# Mutating a minibinder against an autophagy-related protein

The target was an autophagy-related protein from Pentapetalae.

Target sequence: MAKTSFKLQHPLERRQAEASRIREKYPDRIPVIVEKAERSDIPDIDKKKYLVPADLTVGQFVYVVRKRIKLSAEKAIFVFINNTLPPTAALMSAIYEENKDQDGFLYMTYSGENTFGSH

Starting binder sequence: EEDEDEDEEFRFEDLPELGLILVWTDDGPYAAFKRGASPDAPLLLPYDDNEASERKQRRAIRALRRYLEAQQ

Predicted structure:
């Protein structure tokens, strides 16, 4: 079912207000929305909204996502930001500054396939 | 009373190759702590803006502090 998108469930002005409040309350954390790609058979994540320490690397965060979805070690996961695979050694704070949405959240999509949005 | 659902709530997994400690609950991984940070520092958390979530965060921080002290 393709209706789990955070943007579909929440109007822009509410998302902007929430992200602004989060950044004021937690200035050293990154507000991140994590969602499964529409057609991937990888397991769904049970929570989409995360406060991520600014000094965590992409690789460290992806590891936590793998554990949260209970993905077995032999299965691949690909994480996309703005349809691009980010460097695993990059800091989440750097990714956020370059890629944050107009609403103030950083959106990450995960898939078992190395093609974003593919059927 | 209900505020002391406590000592078995959090478990810890060291990941030295990643420089992390994972904080687990019965529902799975709750947070990640980067080694070398202050234990009062932010944990990776699923975010819910409510008082129960904030109490859980405070309990997790206290449990993590005890865990780190017990390591040495």
């Amino acid at each position: 079912m393709a209706k789990t998108s955070f943007k579909l469930q929440h109007p822009l002005e509410r998302r902007q207000a929430e992200a602004s409040r989060i950044r004021e309350k937690y200035p050293d954390r990154i507000p991140v929305i994590v969602e499964k790609a529409e057609r991937s058979d990888i397991p769904d994540i049970d929570k989409k909204k995360y406060l991520v320490p600014a000094d965590l690397t992409v690789g460290q965060f992806v590891y936590v996502v793998r554990k949260r979805i209970k993905l077995s070690a032999e299965k691949a996961i690909f994480v996309f930001i703005n349809n691009t695979l980010p460097p695993t050694a990059a800091l989440m704070s750097a990714i956020y500054e370059e890629n944050k949405d107009q609403d103030g959240f950083l959106y990450m999509t995960y898939s078992g396939e190395n093609t974003f949005g593919s059927h | 009373e209900e505020d002391e659902d406590e000592d078995e709530e959090f478990r810890f997994e060291d990941l030295p190759e990643l420089g992390l400690i994972l904080v687990w609950t019965d529902d799975g991984p709750y947070a990640a702590f980067k080694r070398g940070a202050s234990p009062d520092a932010p944990l990776l958390l699923p975010y819910d803006d409510n008082e129960a979530s904030e109490r859980k965060q405070r309990r997790a921080i206290r449990a993590l502090r005890r865990y780190l002290e017990a390591q040495q």

All structures and binding outcomes were predicted from computed models, not measured.

## 1. Y30->D

The binder mutation Y30->D was predicted to be unfavorable. Y30, in strand 3, had only grazed target R68. The mutant could not be placed reliably on the target, so its contacts offered no explanation. The starting design remained the reference.

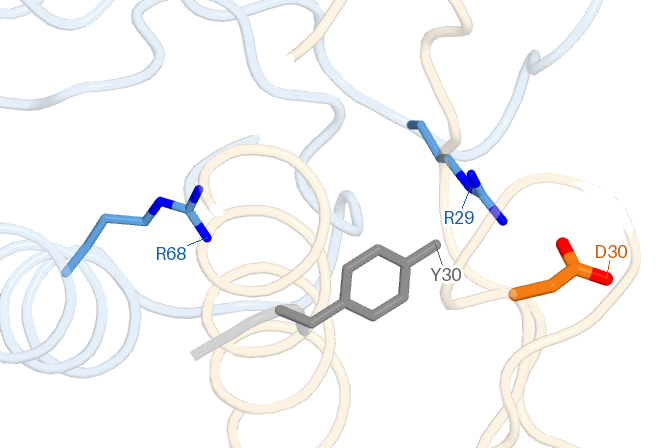
Y30->D overlaid on the earlier pose, with the old side chain gray, the new one orange, and target R29 and R68 blue. Only one of the repeated predictions is pictured each time, with dashes for its possible hydrogen bonds; the text follows the consensus of the predictions, so the two can differ.

## 2. L43->A

For L43->A, predicted binding held. The loop leucine had brushed target R29, L51 and P53. Alanine settled against P53, but binder P42 lost contact with target R29, and binder L44 with target V52 and P53. Gain and losses may have offset each other, and the reference was unchanged.

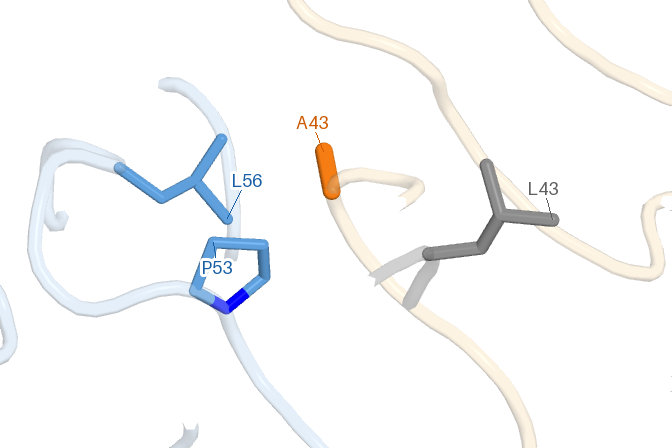
L43->A near target P53 and L56, with the old binder overlaid on the new pose.

## 3. L15->E

The complex bearing L15->E was likely tighter than the reference. In strand 1, leucine had rested against target Y63. Glutamate kept that contact and added a hydrogen bond, plausibly because tyrosine offers a polar hydroxyl as well as a ring. Binder L22 also gained contact with target Y63 and K67, and binder Y30 a backbone hydrogen bond to target R68, although binder K34 no longer lay against target D55. This mutant became the reference.

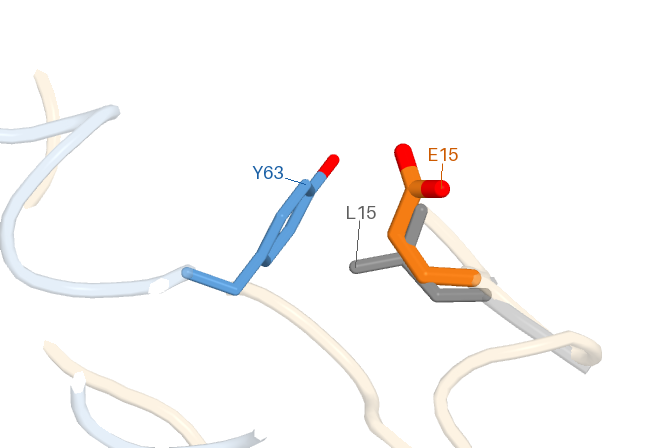
L15->E beside target Y63.

## 4. L45->V

With L45->V, the modelled association seemed to improve. This strand 4 position already shared a backbone hydrogen bond with target L51. Valine added packing against L51, and the backbone of binder L43 gained a hydrogen bond to target R29. Beta-branched residues favor extended strands, so valine may have steadied the pairing. The mutation was kept.

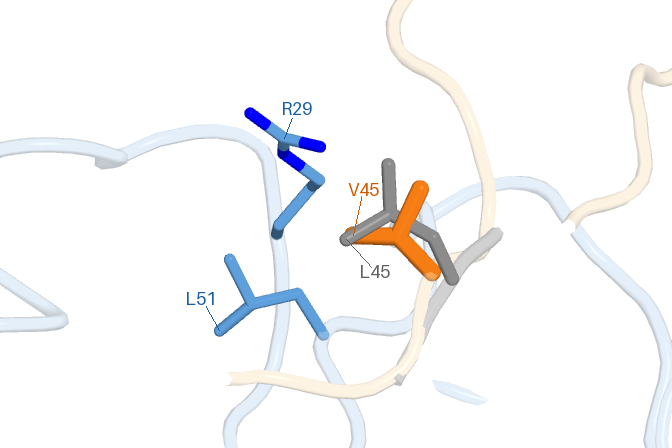
L45->V with target R29 and L51.

## 5. E15->L/K34->P/V45->L

E15->L/K34->P/V45->L was predicted to be strongly unfavorable. The reversions removed the hydrogen bond to target Y63 and the packing against target L51. Proline in strand 3 gave up lysine's hydrogen bond to the backbone of target D55 and scarcely reached target L56. The pose also shifted. No single mutation could be blamed, and none was kept.

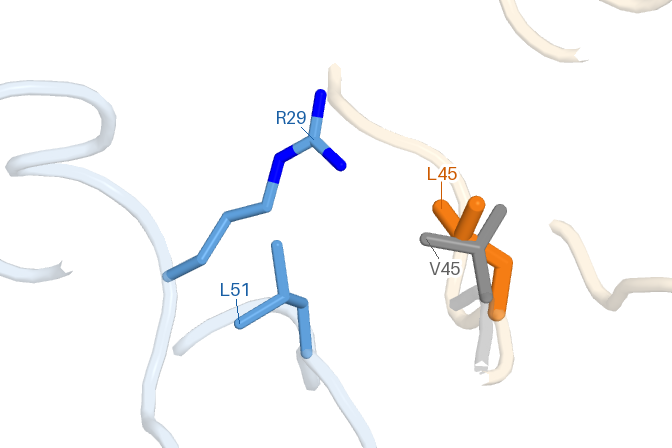
V45->L with target R29 and L51.

## 6. L43->P

For L43->P, predicted binding worsened. The backbone hydrogen bond to target R29 survived, but neighboring binder P42 lost contact with target P53. A second consecutive proline may have restricted how the loop lay against the target. The reference kept leucine.

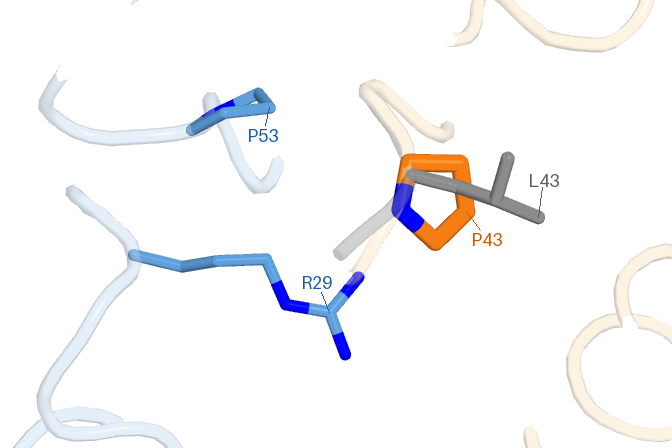
L43->P beside target R29 and P53.

## 7. K34->P

The complex bearing K34->P alone was likely looser than the reference. Contact with target L56 persisted, but the hydrogen bond to the backbone of target D55 disappeared. Proline has no hydrogen-bond donor and fits poorly within strands, and either property could have mattered. Lysine stayed.

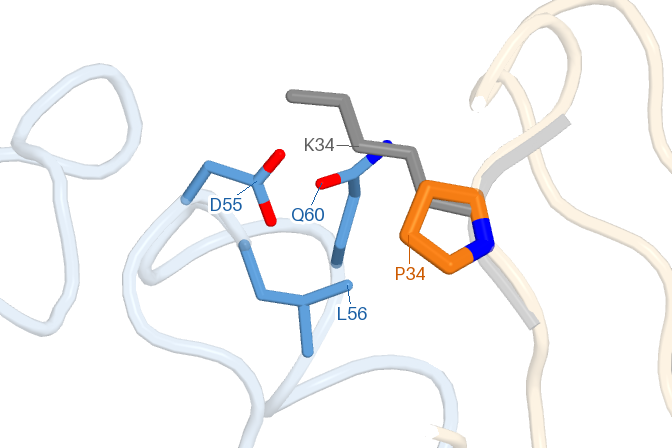
K34->P with target D55, L56 and Q60.

## 8. P42->I

With P42->I, the modelled association seemed to deteriorate sharply. The loop proline had nestled against target D28, R29 and P53, whereas isoleucine only skimmed P53. Binder D40 gained a backbone hydrogen bond to target R29, but binder Q57 lost its hydrogen bond to that arginine, and binder V45 its packing against target L51. Proline's compact ring probably both fitted the surface and shaped the loop. The mutation was discarded.

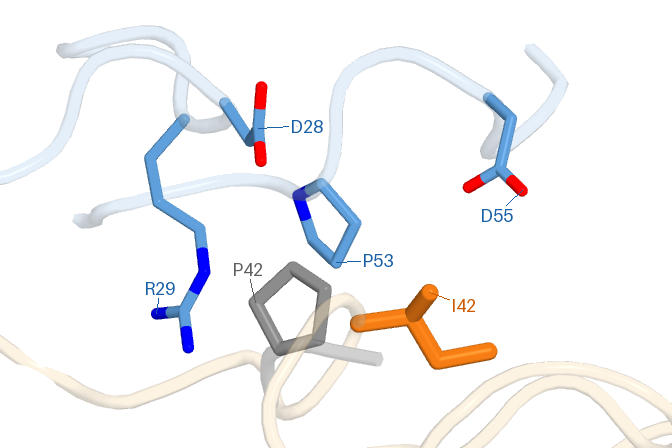
P42->I among target D28, R29, P53 and D55.

## 9. L18->K

L18->K was predicted to be favorable. In this loop, leucine and lysine alike made a backbone hydrogen bond to target Q60 and lay against target Y63, so the contacts did not explain the gain. Lysine's long hydrocarbon stem can stand in for leucine while its charged tip faces water. The mutant became the reference.

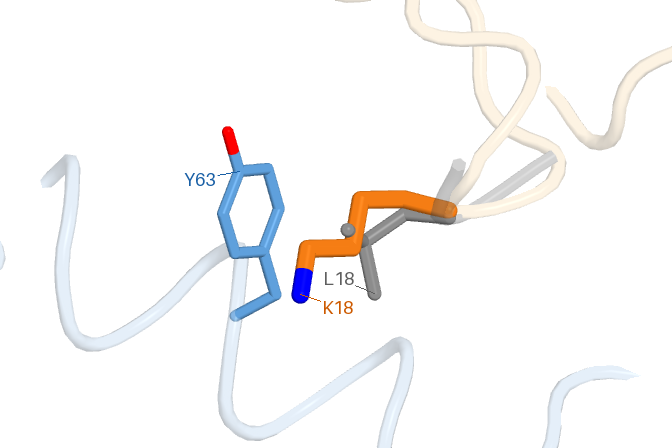
L18->K beside target Y63.

## 10. K18->W/L44->I/Q57->R

For K18->W/L44->I/Q57->R, predicted binding worsened greatly. Tryptophan kept lysine's contacts and added target G59. In strand 4, isoleucine still met target P53, L56, F61 and V64 but lost V52. In helix 2, arginine exchanged glutamine's hydrogen bond to target R29 for a glancing contact with target Y26, perhaps reflecting repulsion between the arginines. Binder P42, L43 and V45 also lost interactions. The individual effects could not be separated, and the reference stood.

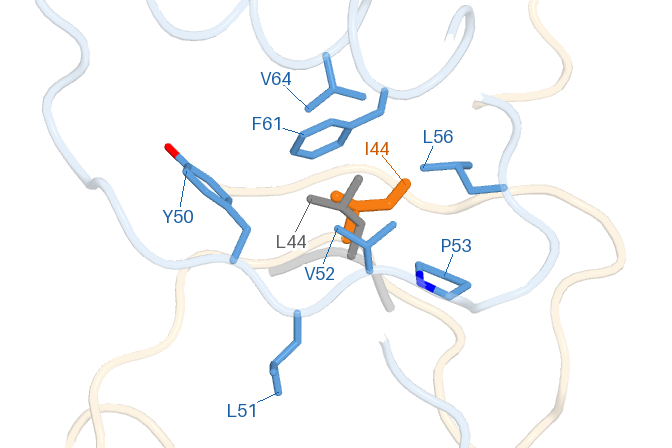
L44->I among target V52, P53, L56, F61 and V64.

## 11. L43->P

The complex bearing L43->P, now alongside binder K18, was likely looser than the reference. The backbone hydrogen bond to target R29 again remained, while binder P42 lost contact with target D28 as well as P53. This supported the inference that proline here disturbed its neighbor, and it was not kept.

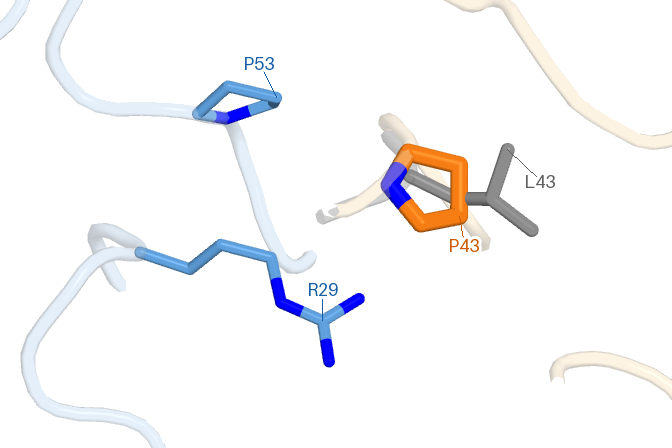
L43->P with target R29 and P53.

## 12. P46->V

With P46->V, the modelled association seemed to hold. Either residue lay against target K47 and Y50 from strand 4, suggesting that a small nonpolar side chain sufficed. Binder Y30 lost its backbone hydrogen bond to target R68, and binder D49 approached the similarly charged target E18, without evident net cost. The reference kept proline.

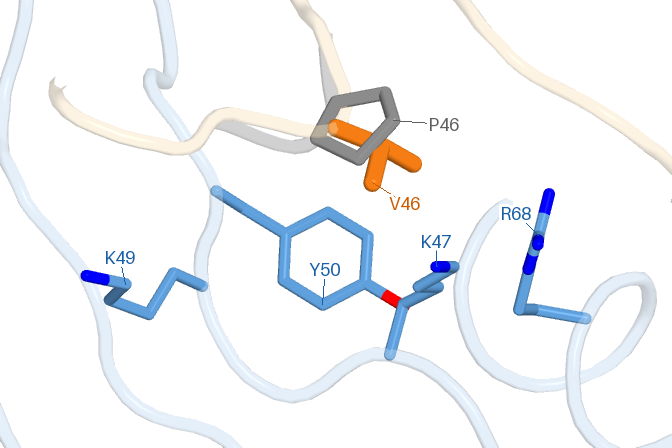
P46->V with target K47, K49, Y50 and R68.

## 13. L44->F/Y47->A/D48->N

L44->F/Y47->A/D48->N was predicted to be strongly unfavorable. Phenylalanine kept leucine's partners and added target Y50. In the following loop, alanine preserved the backbone hydrogen bond with target K49 and touched target Y50 and L51, but lost tyrosine's reach to target I22 and Y26. Neutral asparagine gave up the salt bridge with target K47. Removing the tyrosine ring was a plausible cause, though this mutant did not isolate it. All three mutations were dropped.

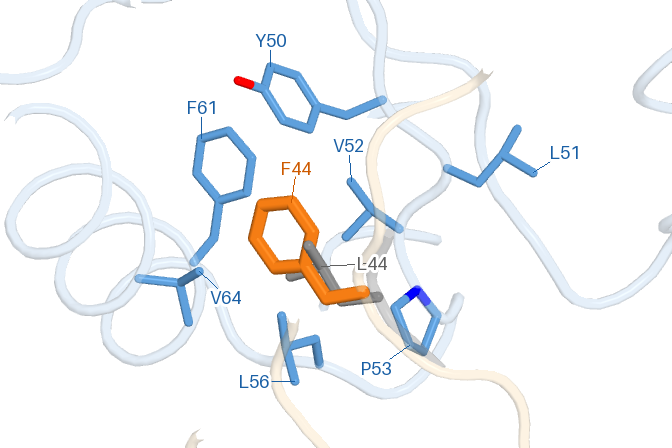
L44->F among target Y50, V52, P53, L56, F61 and V64.

## 14. P29->V/P46->V/D48->E

For P29->V/P46->V/D48->E, predicted binding improved. In strand 3, V29 kept contact with target K67 and the backbone hydrogen bond to target R68, but no longer rested against that arginine. Binder V46 retained proline's partners. Binder E48 lost the salt bridge with target K47, only brushing it and target K49.

Elsewhere, binder E13 gained a salt bridge with target K67 and binder Y47 gained contact with target Y50, while binder Y30 and D49 changed as in mutant 12. Because P46->V alone had been neutral, the gain probably arose from the other mutations or from the combination. All three entered the reference.

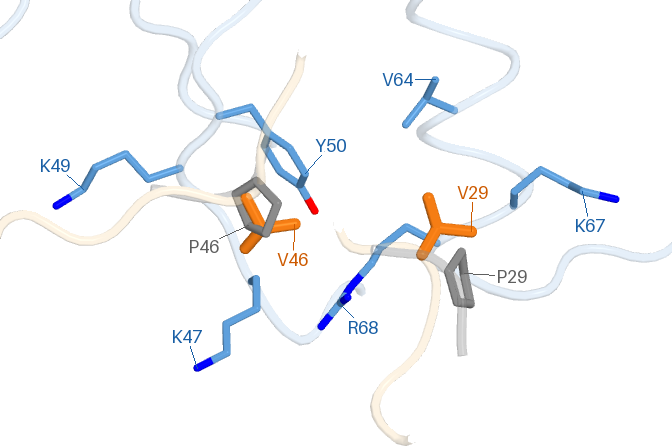
P46->V and P29->V with target K47, K49, Y50, V64, K67 and R68.

## 15. Y47->Q

The complex bearing Y47->Q was likely far looser than the reference. Glutamine kept the backbone hydrogen bond with target K49 and contact with target K49 and L51, but lost I22, Y26 and Y50. Binder D49 lost both its salt bridge with target R21 and its closeness to target E18, while binder V46 gained contact with target R68. A flexible amide apparently could not replace a broad ring on this largely hydrophobic surface. Tyrosine stayed.

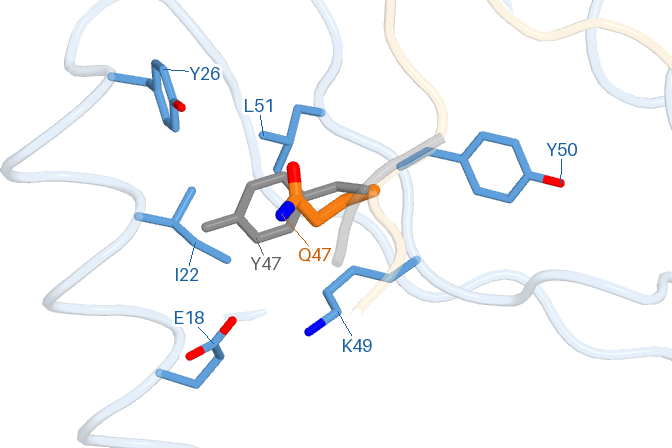
Y47->Q among target E18, I22, Y26, K49, Y50 and L51.

## 16. L20->F

With L20->F, the modelled association seemed to deteriorate. From strand 2, leucine had contacted target L56 and Q60, and phenylalanine also reached Y63 and V64. However, binder K18 lost its backbone hydrogen bond to target Q60, and binder K34 and L44 lost contact with target L56. The larger ring probably crowded its neighbors, and it was not kept.

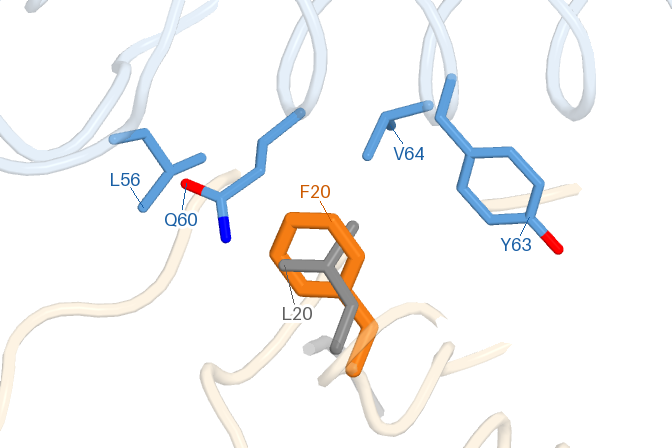
L20->F with target L56, Q60, Y63 and V64.

## 17. K18->D

K18->D was predicted to be unfavorable. The backbone hydrogen bond to target Q60 and the contact with target Y63 both persisted, leaving the cause unclear. A short acidic side chain may have suited the tyrosine ring less well than leucine or lysine did. The reference kept lysine.

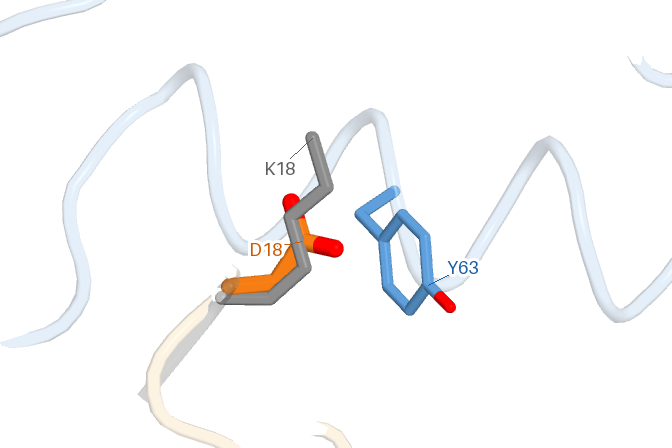
K18->D beside target Y63.

## The final design and the target's preferences

The best design was mutant 14, carrying L15->E/L18->K/P29->V/L45->V/P46->V/D48->E. It was predicted to bind far better than the starting binder, and its interface was modelled with confidence.

Final binder sequence: EEDEDEDEEFRFEDEPEKGLILVWTDDGVYAAFKRGASPDAPLLVVYEDNEASERKQRRAIRALRRYLEAQQ

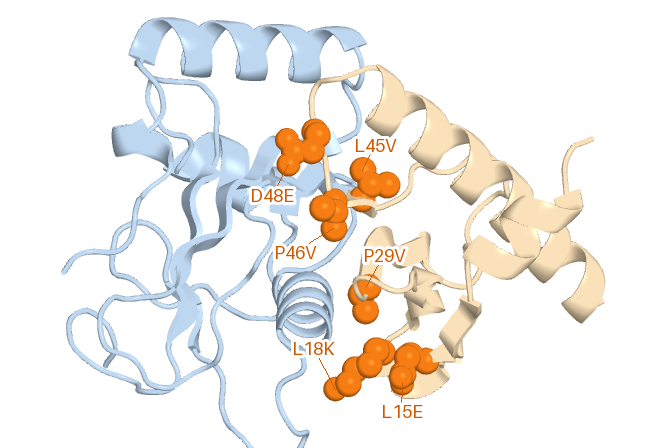
The final complex, with the target pale blue, the binder pale orange, and side chains that differ from the start as orange spheres.

The predictions favored a binder whose backbone paired with target K49 and L51, with hydrophobic side chains anchored alongside. On the binder, this meant an aromatic Y47 reaching target I22 and Y26, a beta-branched V45 against target L51, and a compact P42 against target D28, R29 and P53. Binder L44 occupied the patch around target V52, F61 and V64, although it was never mutated alone. Binder position 46 accepted proline or valine, and position 43 leucine or alanine.

Around this core, the predictions favored glutamate at binder position 15, which hydrogen-bonded to target Y63 and, in the final model, joined binder E13 in pairing with target K67. They also favored lysine at binder position 18 beside target Y63, lysine at 34 beside target D55, and leucine at 20 against target L56 and Q60.

The binder changes they disfavored were removing the ring at 47, or introducing isoleucine at 42, proline at 34 or 43, phenylalanine at 20, or aspartate at 18 or 30.